# Tuning a minibinder against cytidine deaminase

The target was cytidine deaminase.

Target sequence: MSDDFRDLFAAAAAVRERSHSPYSRYPVGAAIRTTDGVVFVGCNVENASYPEGTCAEAGAIAAMVSASEHPPKIAEIVTMTSGETPGTPCGGCRQRIREFATTDTVIHACTVDGAVLTLSMDELLPASFGPERLLE

Starting minibinder: GINVEFMEKGAASAFAIAAYYLLNGNKVTLRKIDGKVDEKDKDKYFQRILKEVGDEELAKKLLKKVWKLVQ

Backbone model:
């Protein structure tokens, strides 16, 4: 594991502590490193109206896009969940990550204790619908 | 293939992840980031695999396979 991974792991762990997850009691943190080397974080924010909750990955992507002067791309993303098995991104968040992915994008689903499941974008969401299908 | 790695405290979880994907027919790599895999912890790893797969004989078989994967 690179020093860049360890920095992302620590960032995801730290932001996970800020999660608003009173209903599930399942705090999640996410840390993105862009291809330009900039780090962005987000955590899950639950809502009393459950469909209005947002995942950690969506929060990290929102921060990334809000701070970027040009379309950003994700080099690496760490998600940090509690429990015995890493929580991989939900289907909606796999698509959200895909929007900003390259062929080299790497996803690390981690537990707090440091079990790491590493996937490529194509392993995370095979045969995906991406921006190239719409942009000209 | 499925890539699994672990820090010292995550070894039992990583063993269970590796066992799950092996059971589903995947090629799996398993690499320690730090710490060590120790025979004294073998029962701990077994119990986590057993919790994942729910079958004692299968968990014993998977533990042997997963142990050999550790890099």
């Amino acid at each position: 594991m690179s020093d860049d991974f360890r920095d992302l792991f620590a960032a995801a762990a730290a932001v996970r502590e800020r999660s608003h997850s009173p209903y599930s009691r399942y705090p999640v943190g996410a840390a993105i490193r862009t291809t330009d080397g900039v780090v962005f974080v987000g955590c899950n924010v639950e809502n009393a109206s459950y469909p209005e909750g947002t995942c950690a990955e969506a929060g990290a992507i929102a921060a990334m896009v809000s701070a970027s002067e040009h379309p950003p791309k994700i080099a690496e993303i760490v998600t940090m969940t509690s429990g015995e098995t890493p929580g991989t991104p939900c289907g909606g968040c796999r698509q959200r990550i895909r929007e900003f992915a390259t062929t080299d994008t790497v996803i690390h689903a981690c537990t707090v204790d440091g079990a790491v499941l590493t996937l490529s974008m194509d392993e995370l969401l095979p045969a995906s619908f991406g921006p190239e299908r719409l942009l000209e | 293939g499925i890539n699994v790695e672990f820090m010292e405290k995550g070894a039992a979880s990583a063993f269970a992840i590796a066992a799950y994907y092996l059971l589903n027919g995947n090629k799996v790599t398993l690499r320690k980031i730090d710490g060590k895999v120790d025979e004294k912890d073998k029962d701990k790893y077994f119990q986590r695999i057993l919790k994942e797969v729910g079958d004692e004989e299968l968990a014993k078989k998977l533990l042997k396979k997963v142990w050999k994967l550790v890099q």

All structures and binding effects described here were computed, and however plausible they seem, none was measured.

## 1. A14D

A14D scored far below the starting design. A14, in the binder's first helix, lay just within reach of target A115, and with aspartate there the complex could not be modelled with confidence. A carboxylate beside a nonpolar side chain tends to lose water without gaining a partner, which may explain the result. The starting design remained the current lead.

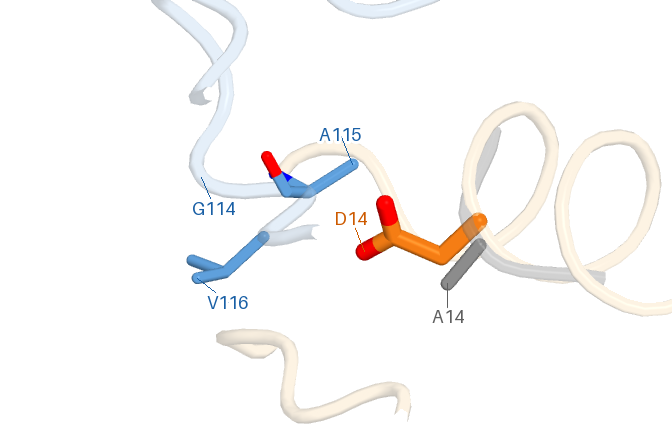
A14D laid onto the earlier design's pose near target G114, A115 and V116, with the old side chain gray, the new one orange and target residues blue. Only one of the repeated predictions is pictured each time, with dashes for its possible hydrogen bonds; a bond that most other predictions lack is treated as absent in the text.

## 2. V4F+S13W

V4F+S13W was predicted to be strongly deleterious. In the current lead, V4 on the binder's first strand grazed target V116 and L117, while S13 in the first helix hydrogen-bonded to the backbone of target E84. The variant had no reliable placement. Both mutations added aromatic bulk and may have crowded the interface, but their effects could not be separated.

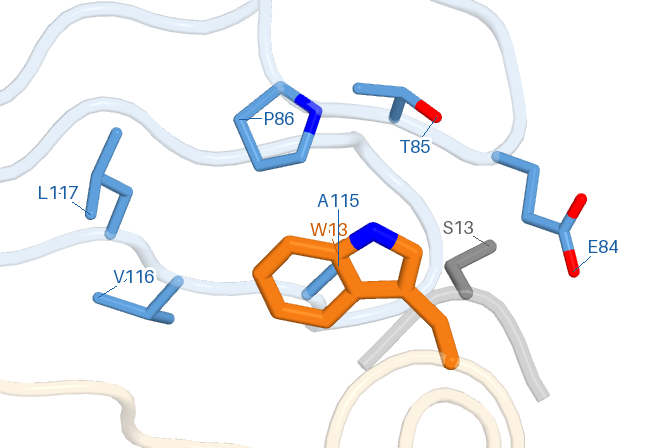
S13W with target E84 to P86 and A115 to L117.

## 3. G10R

With G10R, the design scored far below the current lead. G10, in the first helix, made a backbone hydrogen bond with target D113, and no trustworthy complex emerged once it was replaced. Having only a hydrogen for a side chain, glycine lets two backbones approach closely, and arginine probably needed more room than this spot offered.

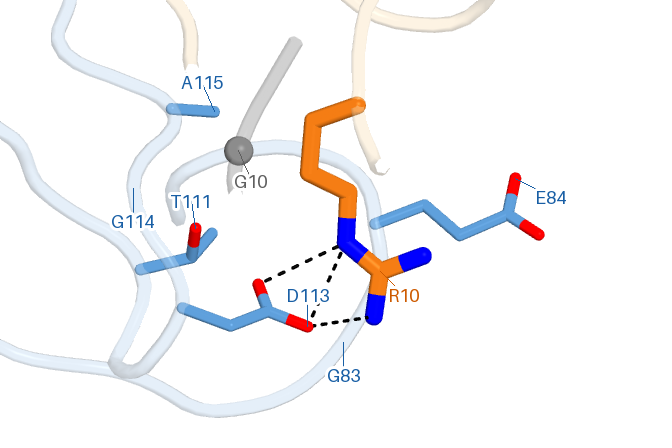
G10R among target E84, T111, D113 and G114.

## 4. N3M+F6Q+R48N

The variant N3M+F6Q+R48N scored far below the current lead. On the binder's first strand, N3 had paired its backbone with target T118, and F6 had brushed target G114 and A115. R48, in the second helix, had rested against target E84 and formed a salt bridge with it.

The variant's binding mode was uncertain. Short, neutral asparagine cannot supply that salt bridge, which was one possible cost, although either strand mutation could also have contributed.

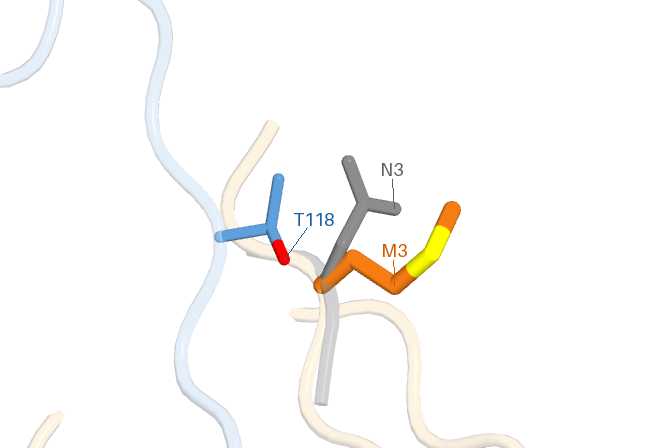
N3M beside target T118.

## 5. E5Y+M7T

E5Y+M7T was predicted to be deleterious. On the first strand, Y5 kept the glutamate's packing against target M1 and its backbone hydrogen bond to target V116, and added packing against target V116 and T118. In the following loop, T7 kept the backbone bond to target G114 and gained a hydrogen bond to the backbone of target D113, but lost methionine's packing against target F9 and G114. Binder G1 also gained a backbone hydrogen bond to target E123.

New contacts were therefore no guarantee of improvement. Losing the nonpolar contact with target F9 may have outweighed them, though this pair alone could not establish that.

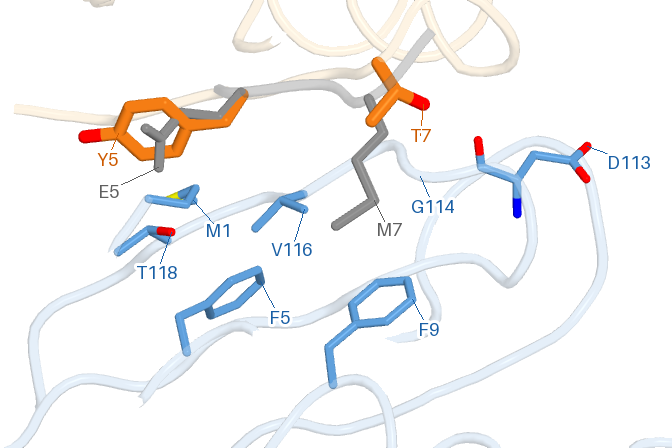
E5Y+M7T with target M1, F9, D113, G114, V116 and T118.

## 6. F6Y+A14K+I33M

Together, F6Y+A14K+I33M scored far below the current lead. Binder F6 and A14 had both lightly contacted target A115, and the loop residue I33 had leaned on target M1. The variant gave no dependable complex. As with A14D, a charged, larger side chain at position 14 was a reasonable suspect, but here it had two companions.

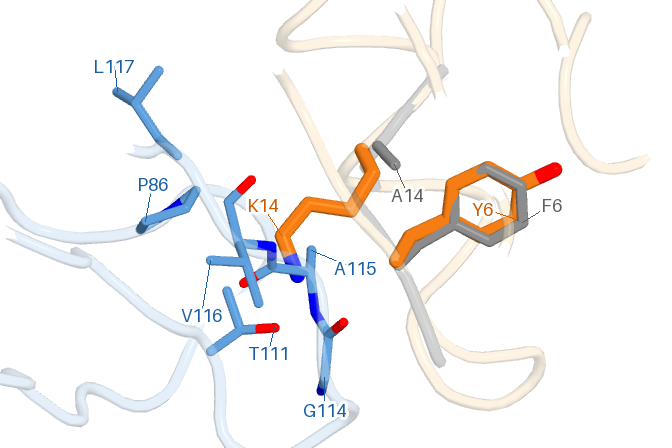
F6Y+A14K superimposed on the earlier design's pose, near target P86, T111 and G114 to L117.

## 7. E5T+F6L+G10S

The prediction for E5T+F6L+G10S was strongly deleterious. Binder E5 and G10 had made backbone hydrogen bonds to target V116 and D113, respectively, with F6 skimming the target residues between them. The new contacts could not be assigned reliably. Considered alongside G10R, the result suggested that even serine might be too large at position 10, without clearing the two strand mutations.

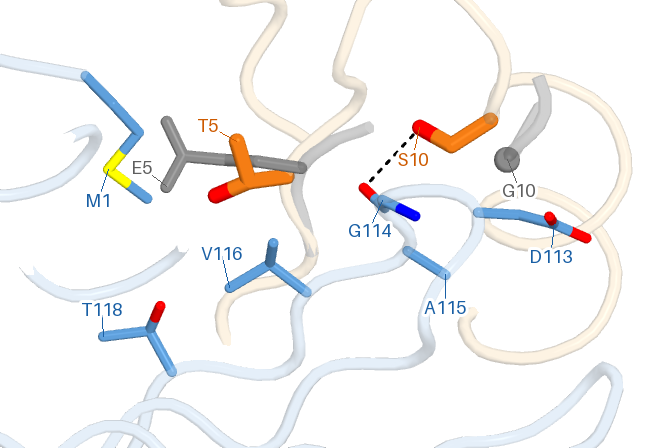
E5T+G10S with target M1, D113, V116 and T118.

## 8. E5Q

E5Q scored above the current lead. Glutamine preserved the packing against target M1 and the backbone bond to target V116, and added a hydrogen bond to target T118. It is about the size of glutamate, but its neutral amide can donate hydrogen bonds as well as accept them. The new bond, the removal of charge beside nonpolar residues, or both may have helped. E5Q was carried forward.

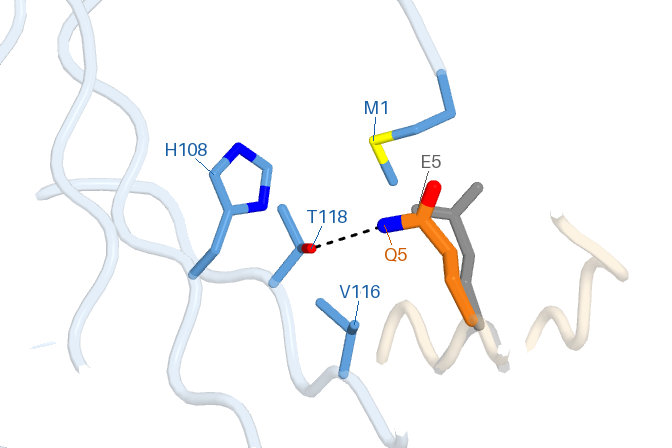
E5Q beside target M1, H108, V116 and T118.

## 9. I2V+A14G

I2V+A14G scored below the current lead, which now carried Q5. Before and after, binder position 2 on the first strand made only glancing contact with target L117, as did position 14 with target A115, so the contacts did not explain the decline. Both mutations removed nonpolar surface, and glycine may also have loosened the first helix.

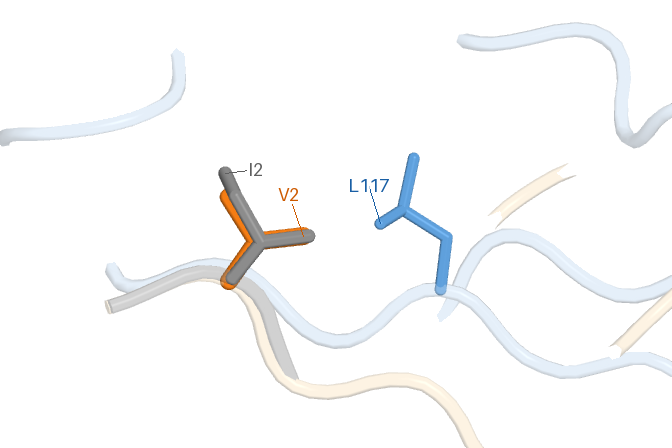
I2V next to target L117.

## 10. I17R+I33G

I17R+I33G was predicted to be highly deleterious. I17, in the binder's first helix, had packed against target P86, and I33 against target M1. The variant could not be docked convincingly. One mutation put a charge at a nonpolar contact and the other removed a side chain altogether, so hydrophobic packing may have suffered in either place.

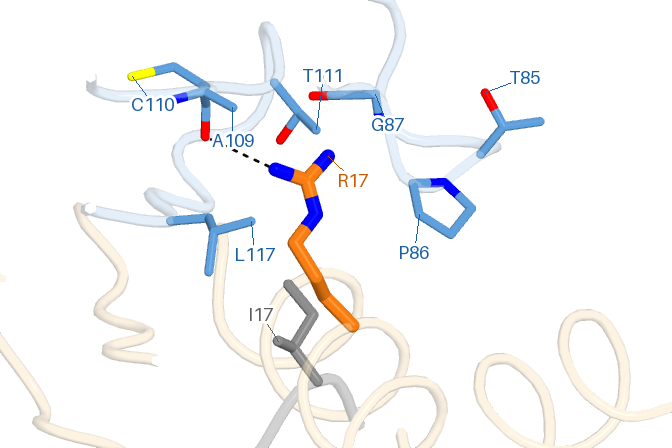
I17R with target T85, P86, T111 and L117.

## 11. S13A+I17T+D34E

The combination S13A+I17T+D34E scored below the current lead. A13 gave up serine's hydrogen bond to the backbone of target E84, leaving faint contacts with that residue and others nearby. T17 still packed against target P86 and also reached target T85. In a binder loop, E34 retained the salt bridge that aspartate had made with target R6.

The lost hydrogen bond and the smaller, more polar side chain beside the proline ring were both candidate causes, and this variant isolated neither.

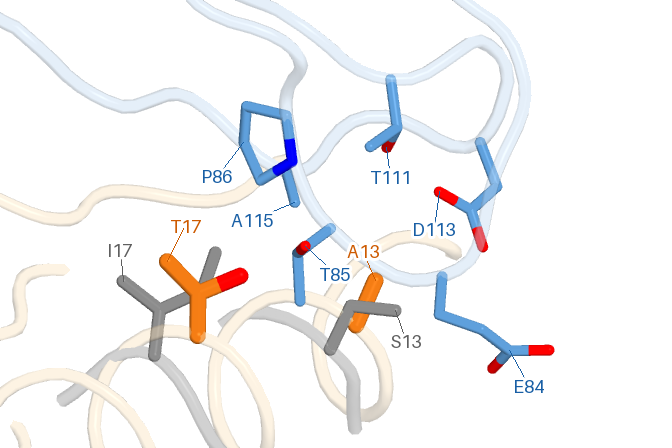
S13A+I17T near target E84, T85, P86 and A115.

## 12. I2P

I2P was predicted to be deleterious. Isoleucine had only grazed target L117, and proline added equally marginal contacts with target T118, L119 and E123. Meanwhile, binder N3 lost the packing against target T118 that it had in the current lead. Proline restricts the backbone and lacks an amide hydrogen, so it may have distorted the start of the strand and shifted its neighbor.

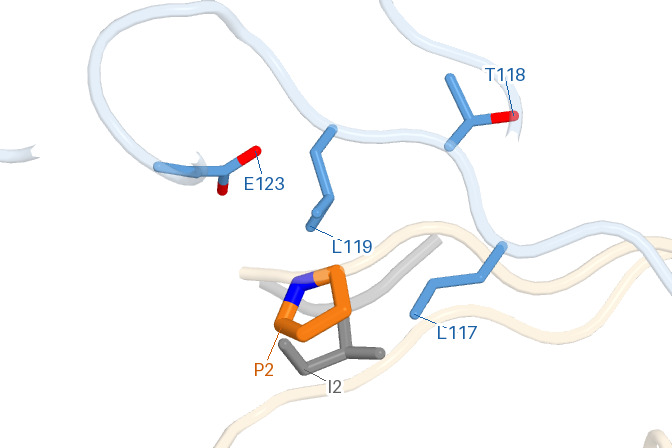
I2P with target L117, T118, L119 and E123.

## 13. N3H+Q5Y

N3H+Q5Y was predicted to be beneficial. H3 maintained the backbone hydrogen bond to target T118 but no longer packed against it. Y5 replaced glutamine's hydrogen bond to that threonine with packing, while keeping its contact with target M1 and its backbone bond to target V116.

The strand pairing thus survived both side-chain changes. A broad aromatic ring plausibly suited the surface formed by target M1 and T118, although histidine could have shared the credit. Both mutations entered the current lead.

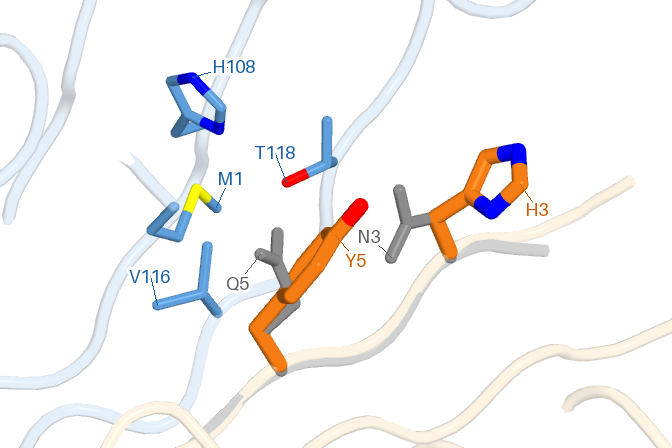
N3H+Q5Y beside target M1, H108, V116 and T118.

## 14. G10Y

G10Y scored far below the current lead. Glycine had supplied the backbone bond to target D113, whereas tyrosine left the binder without a credible position on the target. A charged chain and an aromatic ring had now each given this result alone, pointing to limited space or a need for glycine's backbone freedom.

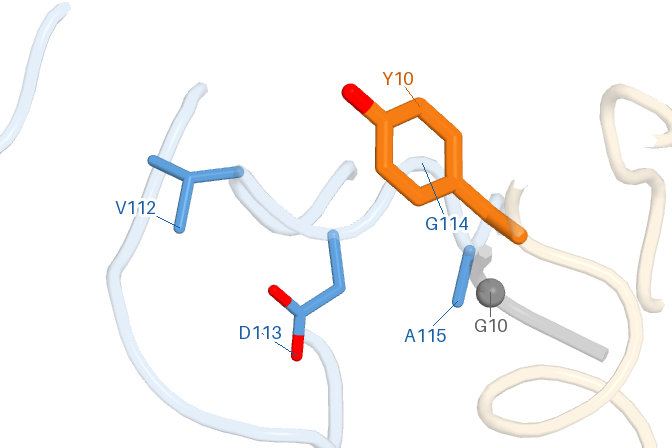
G10Y with target V112 to A115.

## 15. Y5I+M7T+R48K

For Y5I+M7T+R48K, the predicted effect was strongly deleterious. Binder Y5 had packed against target M1 and T118, and M7 against target F9 and G114. R48 had engaged target E84 through packing, a salt bridge and a hydrogen bond to its backbone, and had also hydrogen-bonded to target T85.

No reliable structure showed which contacts survived. Lysine keeps the charge but cannot reproduce arginine's spread of hydrogen-bond donors, and the other mutations shortened packing side chains, so several losses may have added up.

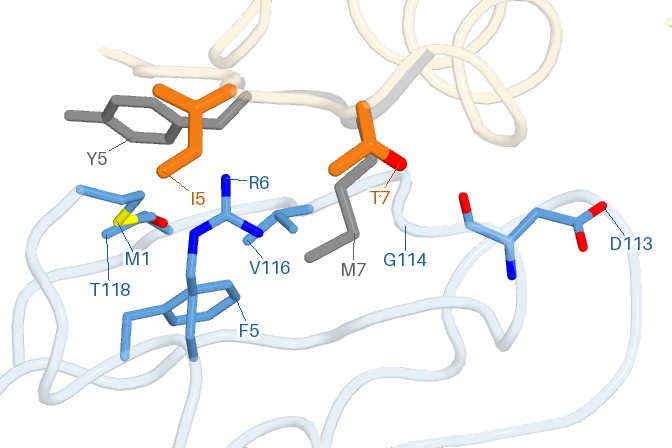
Y5I+M7T overlaid on the earlier design's pose, with target M1, F5, G114, V116 and T118.

## 16. S13A+V66L+L69Q

S13A+V66L+L69Q scored above the current lead. A13 packed against target E84 in place of serine's hydrogen bond to its backbone. Positions 66 and 69, in the binder's third helix, had no persistent target contact before or after. Elsewhere, binder Y5 gained packing against target V116, and I17 against target T85. Binder R48 lost its hydrogen bond to the backbone of target E84, and K51 lost its salt bridge to that residue.

Overall, the interface traded polar contacts for packing. Alanine favors helices and may have helped the first helix settle, but the distant mutations could have acted through the fold. The result also made S13A a less likely culprit in variant 11. All three mutations were carried forward.

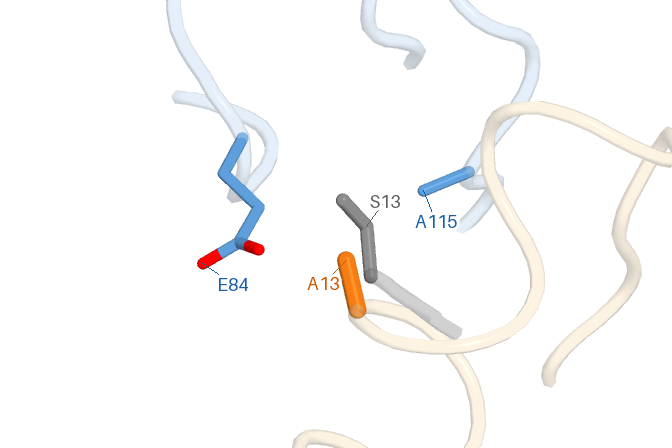
S13A with target E84 and A115.

## 17. Y5W

Y5W was predicted to be neutral. Tryptophan retained the packing against target M1 and V116 and the backbone bond to V116, while a hydrogen bond to target T118 replaced tyrosine's packing there. The site appeared to accept either aromatic side chain, with no clear reward for the larger one. The current lead kept Y5.

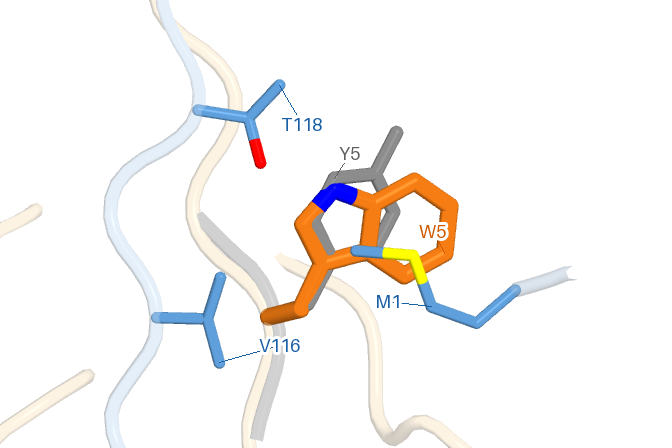
Y5W beside target M1, V116 and T118.

## 18. V4S

With V4S, the design scored below the current lead. Valine had lightly touched target V116 and L117, and serine reached only V116. So small a contact change explained little. Valine's branched, nonpolar side chain favors strands, so serine may have weakened the binder strand that paired with the target.

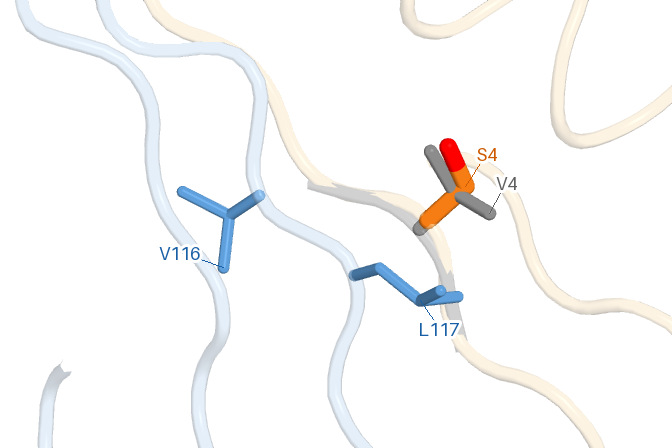
V4S near target V116 and L117.

## 19. M7T

M7T alone was predicted to be deleterious and was not kept. As in variant 5, threonine preserved the backbone bond to target G114 and hydrogen-bonded to the backbone of target D113, but gave up packing against target F9 and G114. The new polar bond apparently could not replace methionine's long, flexible reach to the phenylalanine ring. This supported M7T as the likely liability in E5Y+M7T.

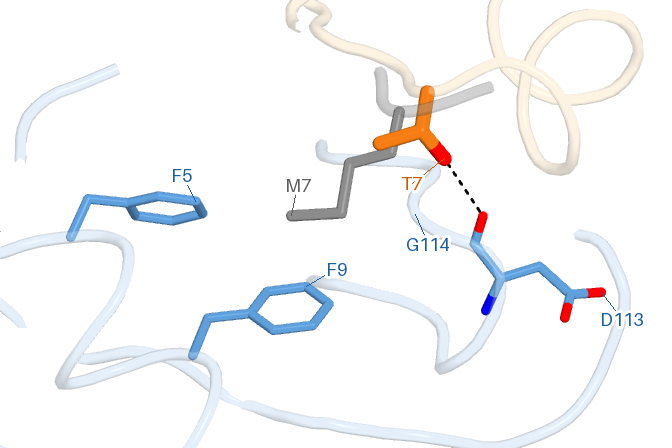
M7T with target F5, F9, D113 and G114.

## The best design and what the target wanted

Variant 16 was the best design overall. It carried N3H+E5Y+S13A+V66L+L69Q relative to the starting design, scored far above it, and had a confidently predicted interface.

Final sequence: GIHVYFMEKGAAAAFAIAAYYLLNGNKVTLRKIDGKVDEKDKDKYFQRILKEVGDEELAKKLLKKLWKQVQ

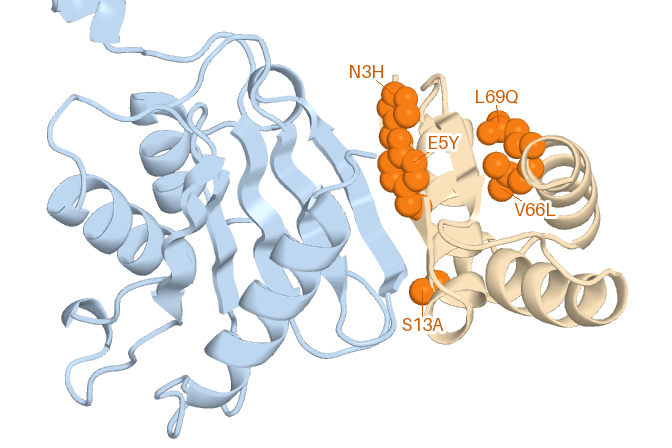
The whole final complex, with the target pale blue, the binder pale orange and side chains that differ from the start as orange spheres.

The predictions favored a binder that followed the target's exposed strand and adjoining loop with backbone hydrogen bonds, from binder H3, Y5, M7 and G10 to target T118, V116, G114 and D113, respectively. Along this stretch, they favored glycine at position 10 and the long, nonpolar methionine at position 7, against target F9. At position 5, neutral glutamine scored above glutamate, and tyrosine and tryptophan served about equally in covering target M1 and V116. Strand-forming I2 and V4 were worth keeping despite their slight contacts.

Beside the strand, the favored design had alanines at positions 13 and 14, hydrophobic I17 against target T85 and P86, and R48 in a salt bridge with target E84. Binder K9, Y21 and I33 packed against target D113, L117 and M1, respectively. These preferences were less certain, because positions 13, 17, 33 and 48 changed only in combinations, and K9 and Y21 were never varied.

The predictions argued against any side chain tried at position 10, charge at position 14, proline at position 2, and small polar residues at positions 4 and 7. More tentatively, they disfavored bulk at positions 4 and 13, polar replacements for I17, and the loss of R48.